# Side-chain changes in a nanobody against a DUF1488 family protein

The target is a DUF1488 family protein from Paraburkholderia tropica. Its site combines a helical surface with neighbouring strands and loops.

Target sequence: MLFEWRSVGMQIRFSREAVRFSPGGILFDAWIDDVPLVCEISSEALIEHFGASPSRTGCLIAFNAHRTEIEVVAARTIPHRVASGHCNIFRRDFHAITRTPSGQR

Starting nanobody: EVQLVESGGGLVQAGGSLRLFCAASGFTVSGSTMAWLRQAPGKRREWVALITSDMTITYAKSVKDRFTISRDNAKNTVSLQMNSLKPEDTAIYFCAKENTSGGGESVSWGQGTQVTVSS

Predicted complex (target, then binder):
Amino acid sequence: MLFEWRSVGMQIRFSREAVRFSPGGILFDAWIDDVPLVCEISSEALIEHFGASPSRTGCLIAFNAHRTEIEVVAARTIPHRVASGHCNIFRRDFHAITRTPSGQR
Amino acid sequence: EVQLVESGGGLVQAGGSLRLFCAASGFTVSGSTMAWLRQAPGKRREWVALITSDMTITYAKSVKDRFTISRDNAKNTVSLQMNSLKPEDTAIYFCAKENTSGGGESVSWGQGTQVTVSS
């Protein structure tokens, strides 16, 4: 059974404050319980999955418009990817593991 | 305080045209990156057009060559001219502004204006 991040004794929370640009995407703050970490969603994920204009500002607007969906995926990704207080989130993390008949992989 | 108010939405026949306006207050549109997005029923909000402070303009593929974003600095407004409208253009259209500060990046939104394209 896949664990919800809460079902393993982890409480994952996200800051709803301003975010930051990085060379590869957008950085946003989170916590595992009381321990801070930084998530980075790639600009490729924002452009290719969310249809962002291919610019820093375009990625920011897409991030803001889809922030709740991004946080759901981030919360699911953090438990098995966080390392040294960082969690990278890539385009592949938004594709469902269950395959659709249309070949959406 | 930053405020964005969209207007100009309405009902239009397929093939028709419509012009949307975004009235801005609390900042100058000339110094900001501004965008139009839209949200059709049951769908995610999607980017439509963007204009940067340095006048770089980009469009989503689905609206390129049909829609034109423009800025009127004297009226402090951003507009979206929409030509050759299709039923799939039916959505609530939102104006957005990039906010940049020493504390980071965020986005301000308007309330939206409804555009309905009938076949």
């Amino acid at each position: 059974m896949l664990f919800e991040w809460r079902s393993v004794g982890m409480q994952i929370r996200f800051s709803r404050e301003a975010v930051r640009f990085s060379p590869g995407g957008i950085l946003f703050d989170a916590w595992i319980d009381d321990v801070p970490l930084v998530c980075e969603i790639s600009s490729e994920a924002l452009i290719e999955h969310f249809g962002a204009s291919p610019s820093r500002t375009g990625c920011l607007i897409a991030f803001n418009a889809h922030r709740t969906e991004i946080e759901v995926v981030a919360a699911r990704t953090i438990p098995h990817r966080v390392a040294s207080g960082h969690c990278n989130i890539f385009r592949r993390d938004f594709h469902a593991i269950t395959r659709t008949p249309s070949g959406q992989r | 305080e930053v405020q964005l108010v969209e207007s100009g939405g309405g009902l239009v026949q397929a093939g028709g045209s419509l012009r949307l306006f975004c009235a801005a207050s609390g900042f100058t549109v000339s110094g900001s990156t501004m965008a139009w997005l839209r949200q059709a029923p049951g769908k995610r909000r999607e980017w439509v057009a963007l204009i940067t402070s340095d006048m770089t303009i980009t469009y989503a593929k689905s609206v390129k060559d049909r829609f034109t974003i423009s800025r009127d600095n004297a009226k402090n407004t951003v507009s979206l001219q929409m030509n050759s409208l299709k039923p799939e253009d039916t959505a609530i259209y939102f104006c957005a502004k990039e906010n940049t500060s020493g504390g980071g990046e965020s986005v301000s939104w308007g309330q939206g204006t409804q555009v309905t394209v009938s076949s």

All structures and outcomes here are computed predictions, with no assay behind them. Numbering runs sequentially along each chain, not by an antibody scheme, and residues belong to the nanobody unless marked as the target's. Each round alters the current lead, initially the starting nanobody.

## Round 1: G104R

G104, in the CDR3 loop, only grazes target A18 and V19. For binding, is G104R an upgrade or a downgrade?

Prediction: An upgrade, and the change is kept. Arginine rests against target A18 and R20, hydrogen-bonds to the backbone of target A18 and forms a salt bridge with target D29. Framework W109 also gains contact with target I61. The added packing probably helps, despite the like charge of target R20.

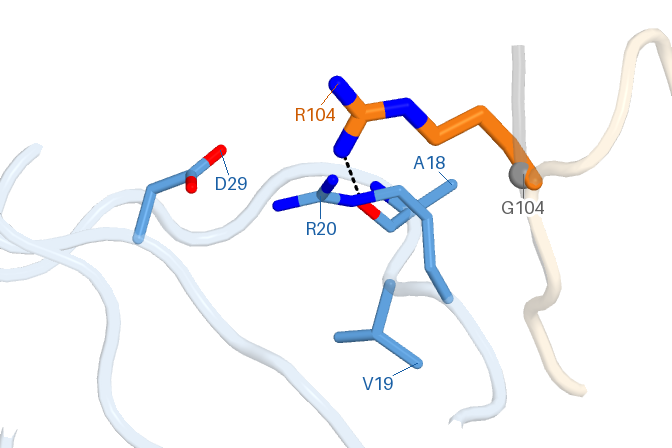
G104R beside target A18, V19, R20 and D29, with the old side chain gray, the new one orange and target residues blue. Here and below, any dashes link polar atoms that lie close in one sampled model; only those that persist from model to model count as bonds in the text.

## Round 2: G103D

G103 in CDR3 skims target V19 and R20. Could G103D give the binder a tighter hold?

Prediction: No, the hold stays similar, and glycine remains. Aspartate leans on target R20, but R104 loses its hydrogen bond to target A18, and W109 its contact with target I61. Gains and losses may cancel.

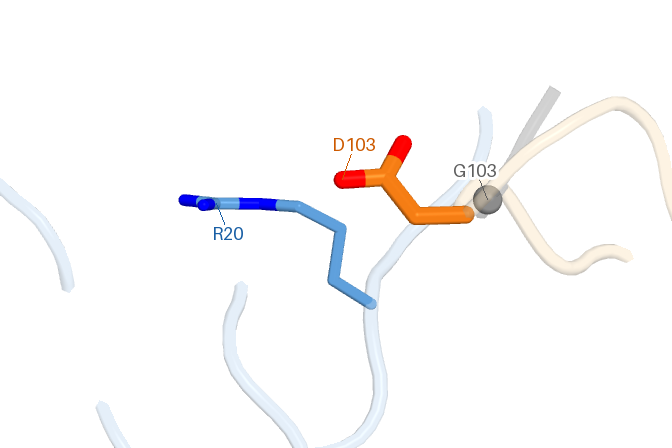
G103D beside target R20.

## Round 3: E105M

E105 in CDR3 makes a backbone-to-backbone hydrogen bond with target V19 and lies against target V19, F21 and L60. Where does E105M stand relative to the current lead?

Prediction: Far behind, so glutamate stays. No reliable bound arrangement emerges, leaving the cause uncertain. Hydrophobicity alone seems insufficient here.

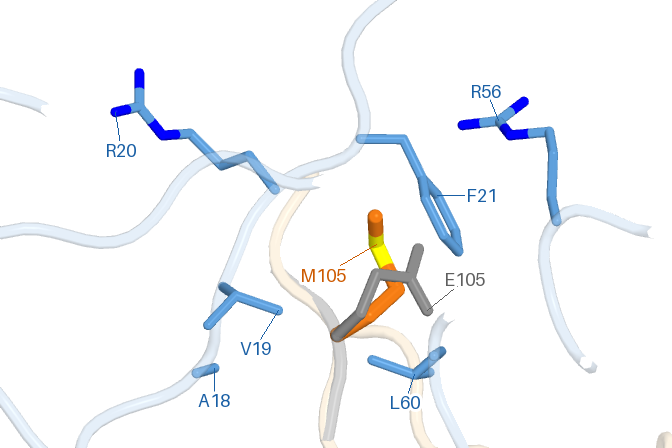
E105M with target A18, V19, R20, F21, R56 and L60.

## Round 4: E105Y

Tyrosine replaces the same glutamate against target V19, F21 and L60. Does E105Y help, hurt or make no difference?

Prediction: It helps, and joins the current lead. The backbone bond to target V19 survives, while packing centres on target F21 and L60. The ring plausibly suits these nonpolar neighbours while retaining an oxygen at its tip, as glutamate does.

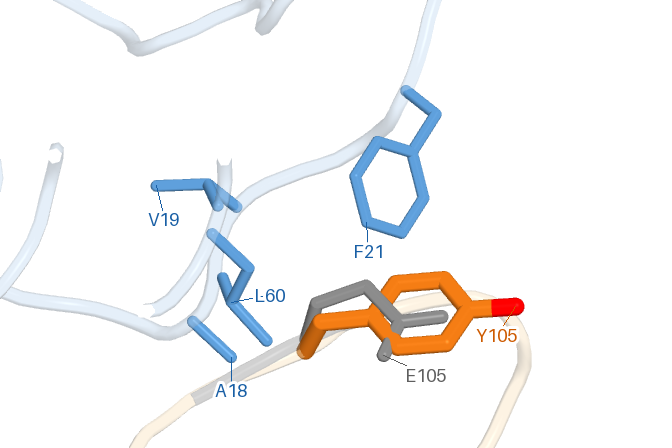
E105Y with target A18, V19, F21 and L60.

## Round 5: T33I

T33 in CDR1 rests on target T57. Were the binder to carry T33I, how would it fare?

Prediction: Likely worse than the current lead, which keeps threonine. Isoleucine still meets target T57, so the contacts do not explain the decline.

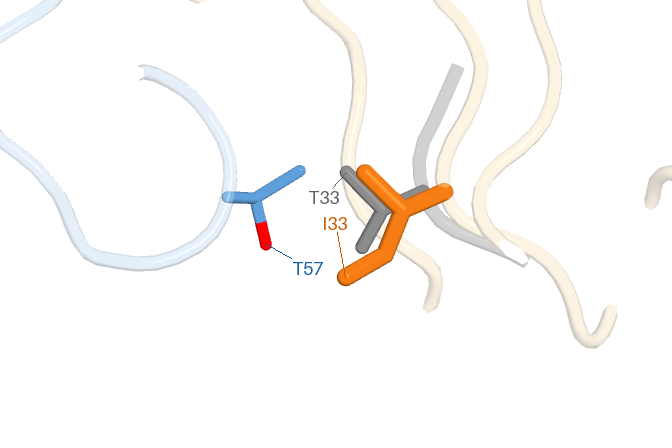
T33I beside target T57.

## Round 6: R104Y

R104 touches target A18, V19 and R20, with a hydrogen bond to the first and a salt bridge to target D29. Is R104Y an upgrade or a downgrade?

Prediction: Neither; a sideways move, so arginine stays. Tyrosine keeps the packing without either polar link. Covering this surface may matter more than the salt bridge, though removing repulsion from target R20 could also compensate.

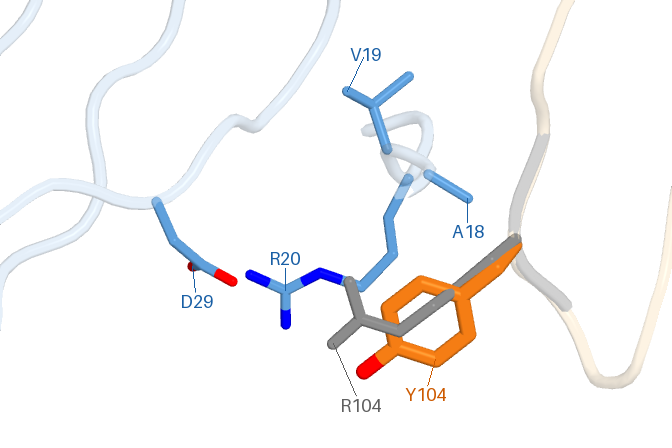
R104Y with target A18, V19, R20 and D29.

## Round 7: L50I

L50 in CDR2 only brushes target S53, S55, T57, G58 and I61. Could L50I tighten the hold?

Prediction: Yes, a tighter hold, and the change carries forward. Isoleucine settles against target I61. Framework W47 gains a hydrogen bond to the backbone of target G51 and contact with target A52, while W109 loses its hydrogen bond to target N64. Branching nearer the backbone may seat the binder better on the helix.

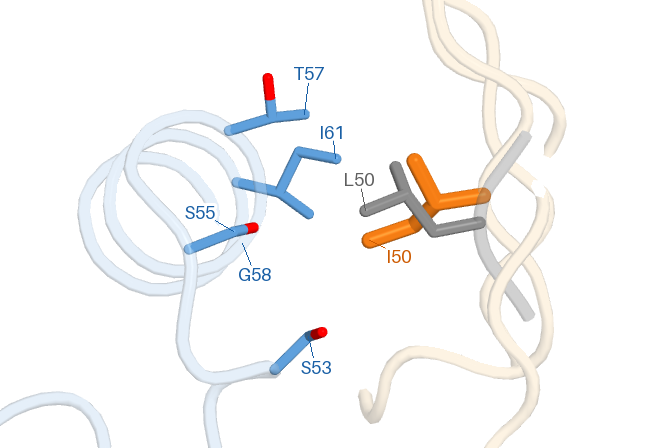
L50I with target S53, S55, T57, G58 and I61.

## Round 8: S106P

S106 in CDR3 sits against target A18. Where does S106P stand relative to the current lead?

Prediction: Far behind, and serine stays. The variant cannot be placed with confidence. Proline's rigid ring may distort the backbone next to Y105, which pairs with target V19.

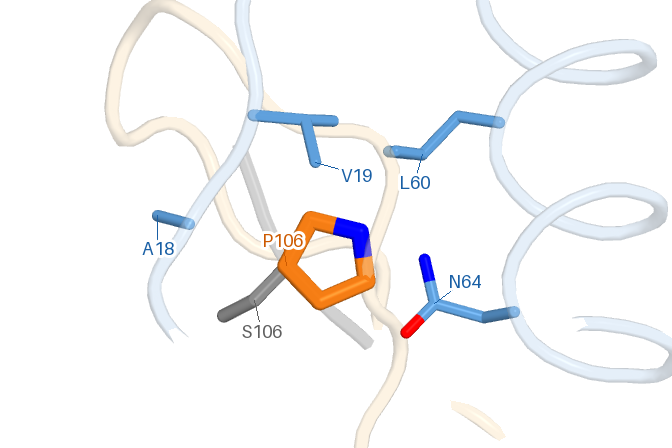
S106P overlaid on the current lead's pose, with target A18, V19, L60 and N64.

## Round 9: V107L

V107 in CDR3 nestles against the target's helical L60, I61 and N64. Is V107L helpful, harmful or neutral?

Prediction: Harmful, so valine stays. Leucine reaches the same residues, but W47 loses contact with target A52. The longer side chain may nudge the binder out of position.

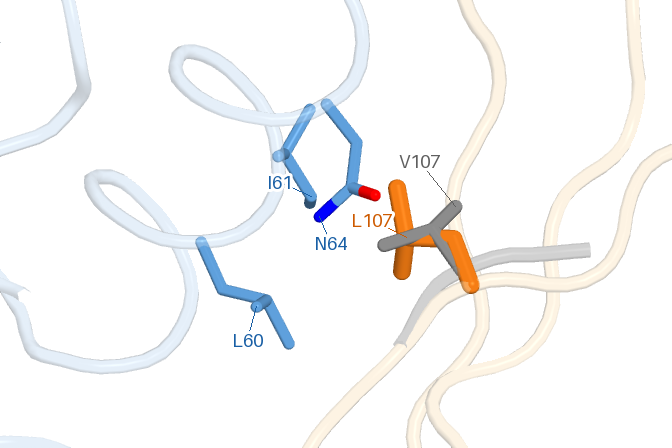
V107L with target L60, I61 and N64.

## Round 10: T33H

T33 still lies against target T57. How would a binder carrying T33H fare?

Prediction: Likely on par with the current lead, which is unchanged. Histidine hardly reaches target T57, suggesting that close packing here is dispensable.

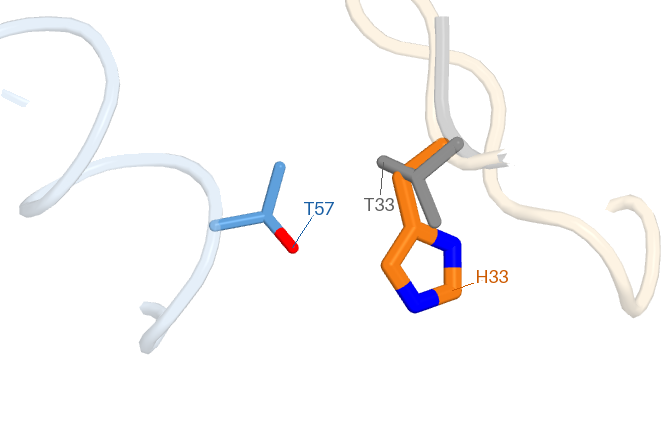
T33H beside target T57.

## Round 11: G103L

G103 makes only glancing contact with target V19 and R20. Is G103L an upgrade or a downgrade?

Prediction: Neither, and glycine stays. Leucine engages those residues just as faintly, probably because this position lies at the interface's edge.

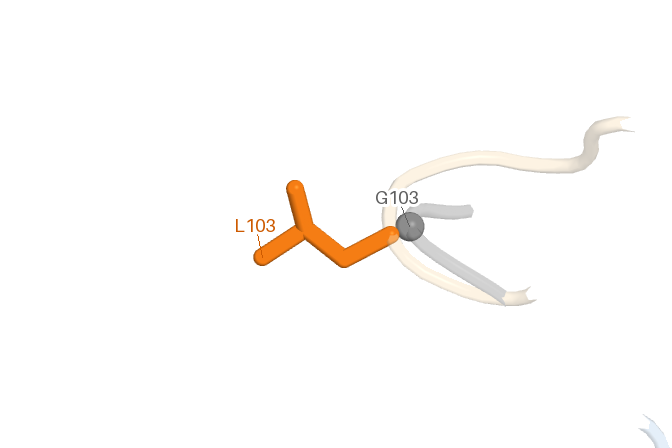
G103L, with no target residue near enough to draw.

## Round 12: E98M

E98 in CDR3 hydrogen-bonds to target T57 and touches target L60. Could E98M give a tighter hold?

Prediction: No, a looser hold, so glutamate stays. Methionine still meets target L60 but drops the hydrogen bond. T33, W47 and V107 lose their packing against target T57, A52 and I61, respectively, suggesting that glutamate helps align the wider interface.

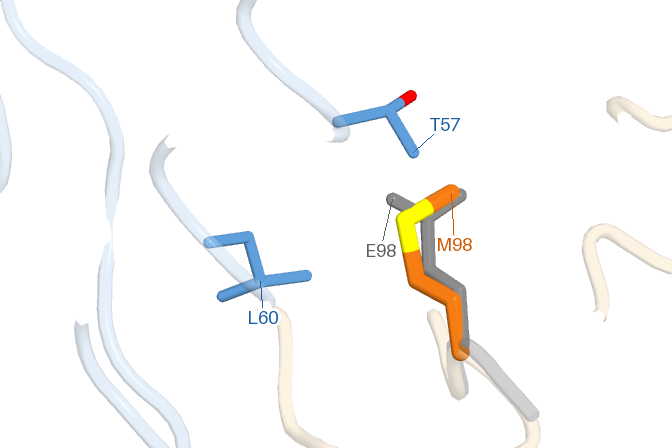
E98M with target T57 and L60.

## Round 13: E98N

Asparagine replaces the same glutamate facing target T57 and L60. Where does E98N stand against the current lead?

Prediction: Far behind, and it is set aside. No dependable complex emerges. Though polar, asparagine is uncharged and may be too short to reach either partner.

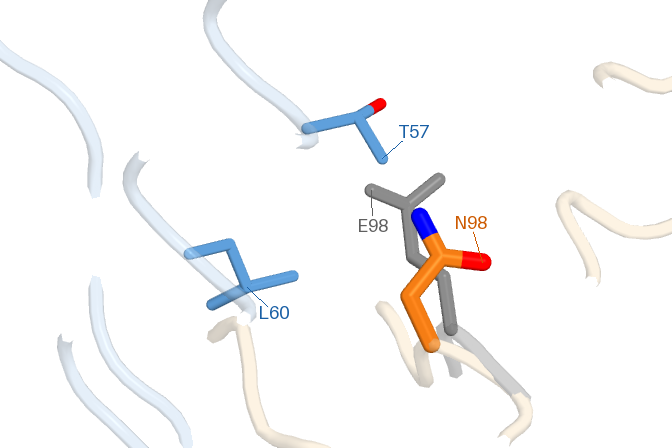
E98N overlaid on the current lead's pose, with target T57 and L60.

## Round 14: V107Y

V107 contacts target L60, I61 and N64. Does V107Y help, hurt or make no difference?

Prediction: It hurts greatly, and valine remains. The binder's placement becomes uncertain. Together with the leucine result, this suggests too little room for a larger side chain.

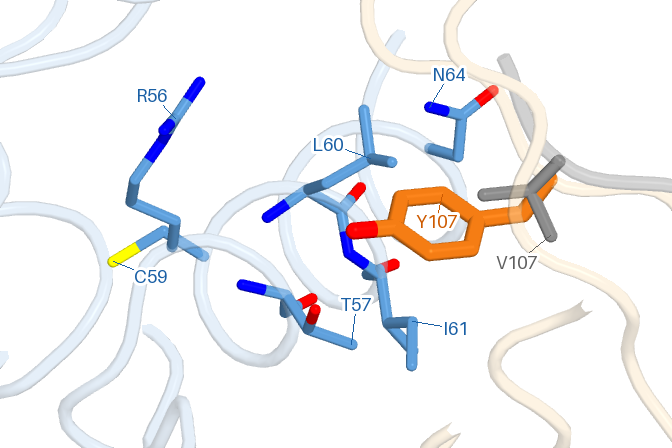
V107Y overlaid on the current lead's pose, with target R56, T57, C59, L60, I61 and N64.

## Round 15: Y105L

Y105 pairs its backbone with target V19, lies against target F21 and L60, and in the current lead also hydrogen-bonds to target R56. How would the binder fare with Y105L?

Prediction: Likely far worse, so tyrosine stays. Leucine keeps the backbone bond and touches target V19, F21 and L60, but loses the bond to target R56. R44, W47 and V107 lose packing against target F50, A52 and I61, respectively. As with methionine, the missing polar tip may matter.

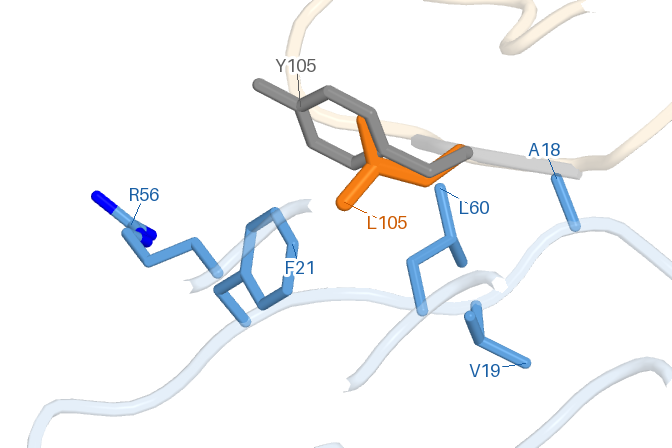
Y105L with target A18, V19, F21, R56 and L60.

## Round 16: Y105R

Arginine replaces the tyrosine that engages target V19, F21, R56 and L60. Is Y105R an upgrade or a downgrade?

Prediction: A large downgrade, and it is not kept. The modelled complex is too uncertain to interpret, but a positive charge near target R56 and nonpolar neighbours is plausibly unfavorable.

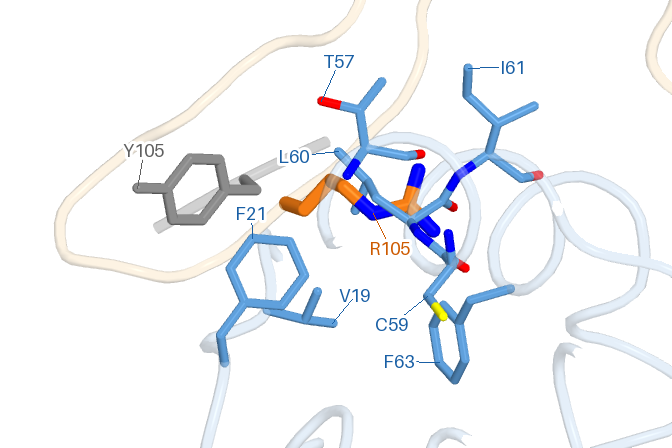
Y105R overlaid on the current lead's pose, with target V19, F21, T57, C59, L60, I61 and F63.

## The resulting design

The best design carries L50I/G104R/E105Y and is predicted to bind far better than the starting nanobody.

Its sequence: EVQLVESGGGLVQAGGSLRLFCAASGFTVSGSTMAWLRQAPGKRREWVAIITSDMTITYAKSVKDRFTISRDNAKNTVSLQMNSLKPEDTAIYFCAKENTSGGRYSVSWGQGTQVTVSS

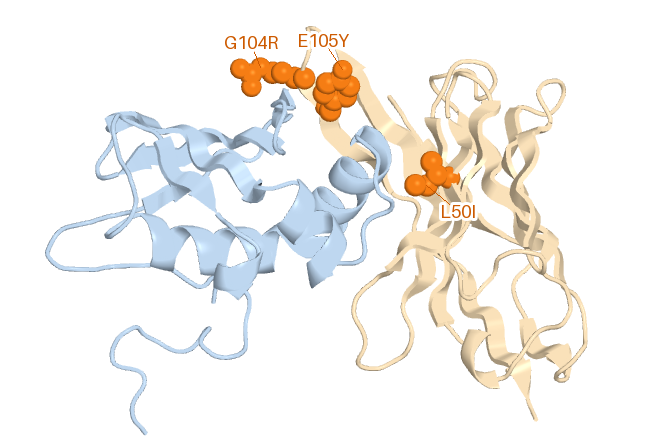
The whole complex, with the target pale blue, the binder pale orange and the L50I/G104R/E105Y side chains as orange spheres.

## What this target wants

The predictions favor a CDR3 that spans the target's strand and helix. Position 105 does best with tyrosine, which offers a ring to target F21 and L60 and a hydroxyl to target R56, while its backbone pairs with target V19. Position 104 benefits from a large side chain, arginine or tyrosine, over target A18 and R20. On the helix, the preferred residues are glutamate at 98, compact valine at 107 and, from CDR2, isoleucine at 50.

Framework L37, R44, R45, W47 and W109 complete the modelled interface, including a salt bridge from R44 to target E69, though no round varies them. Position 103 accepts aspartate or leucine without gain, and position 33 tolerates histidine but not isoleucine. The predictions also argue against proline at 106, extra bulk at 107, methionine or asparagine at 98, and methionine, leucine or arginine at 105.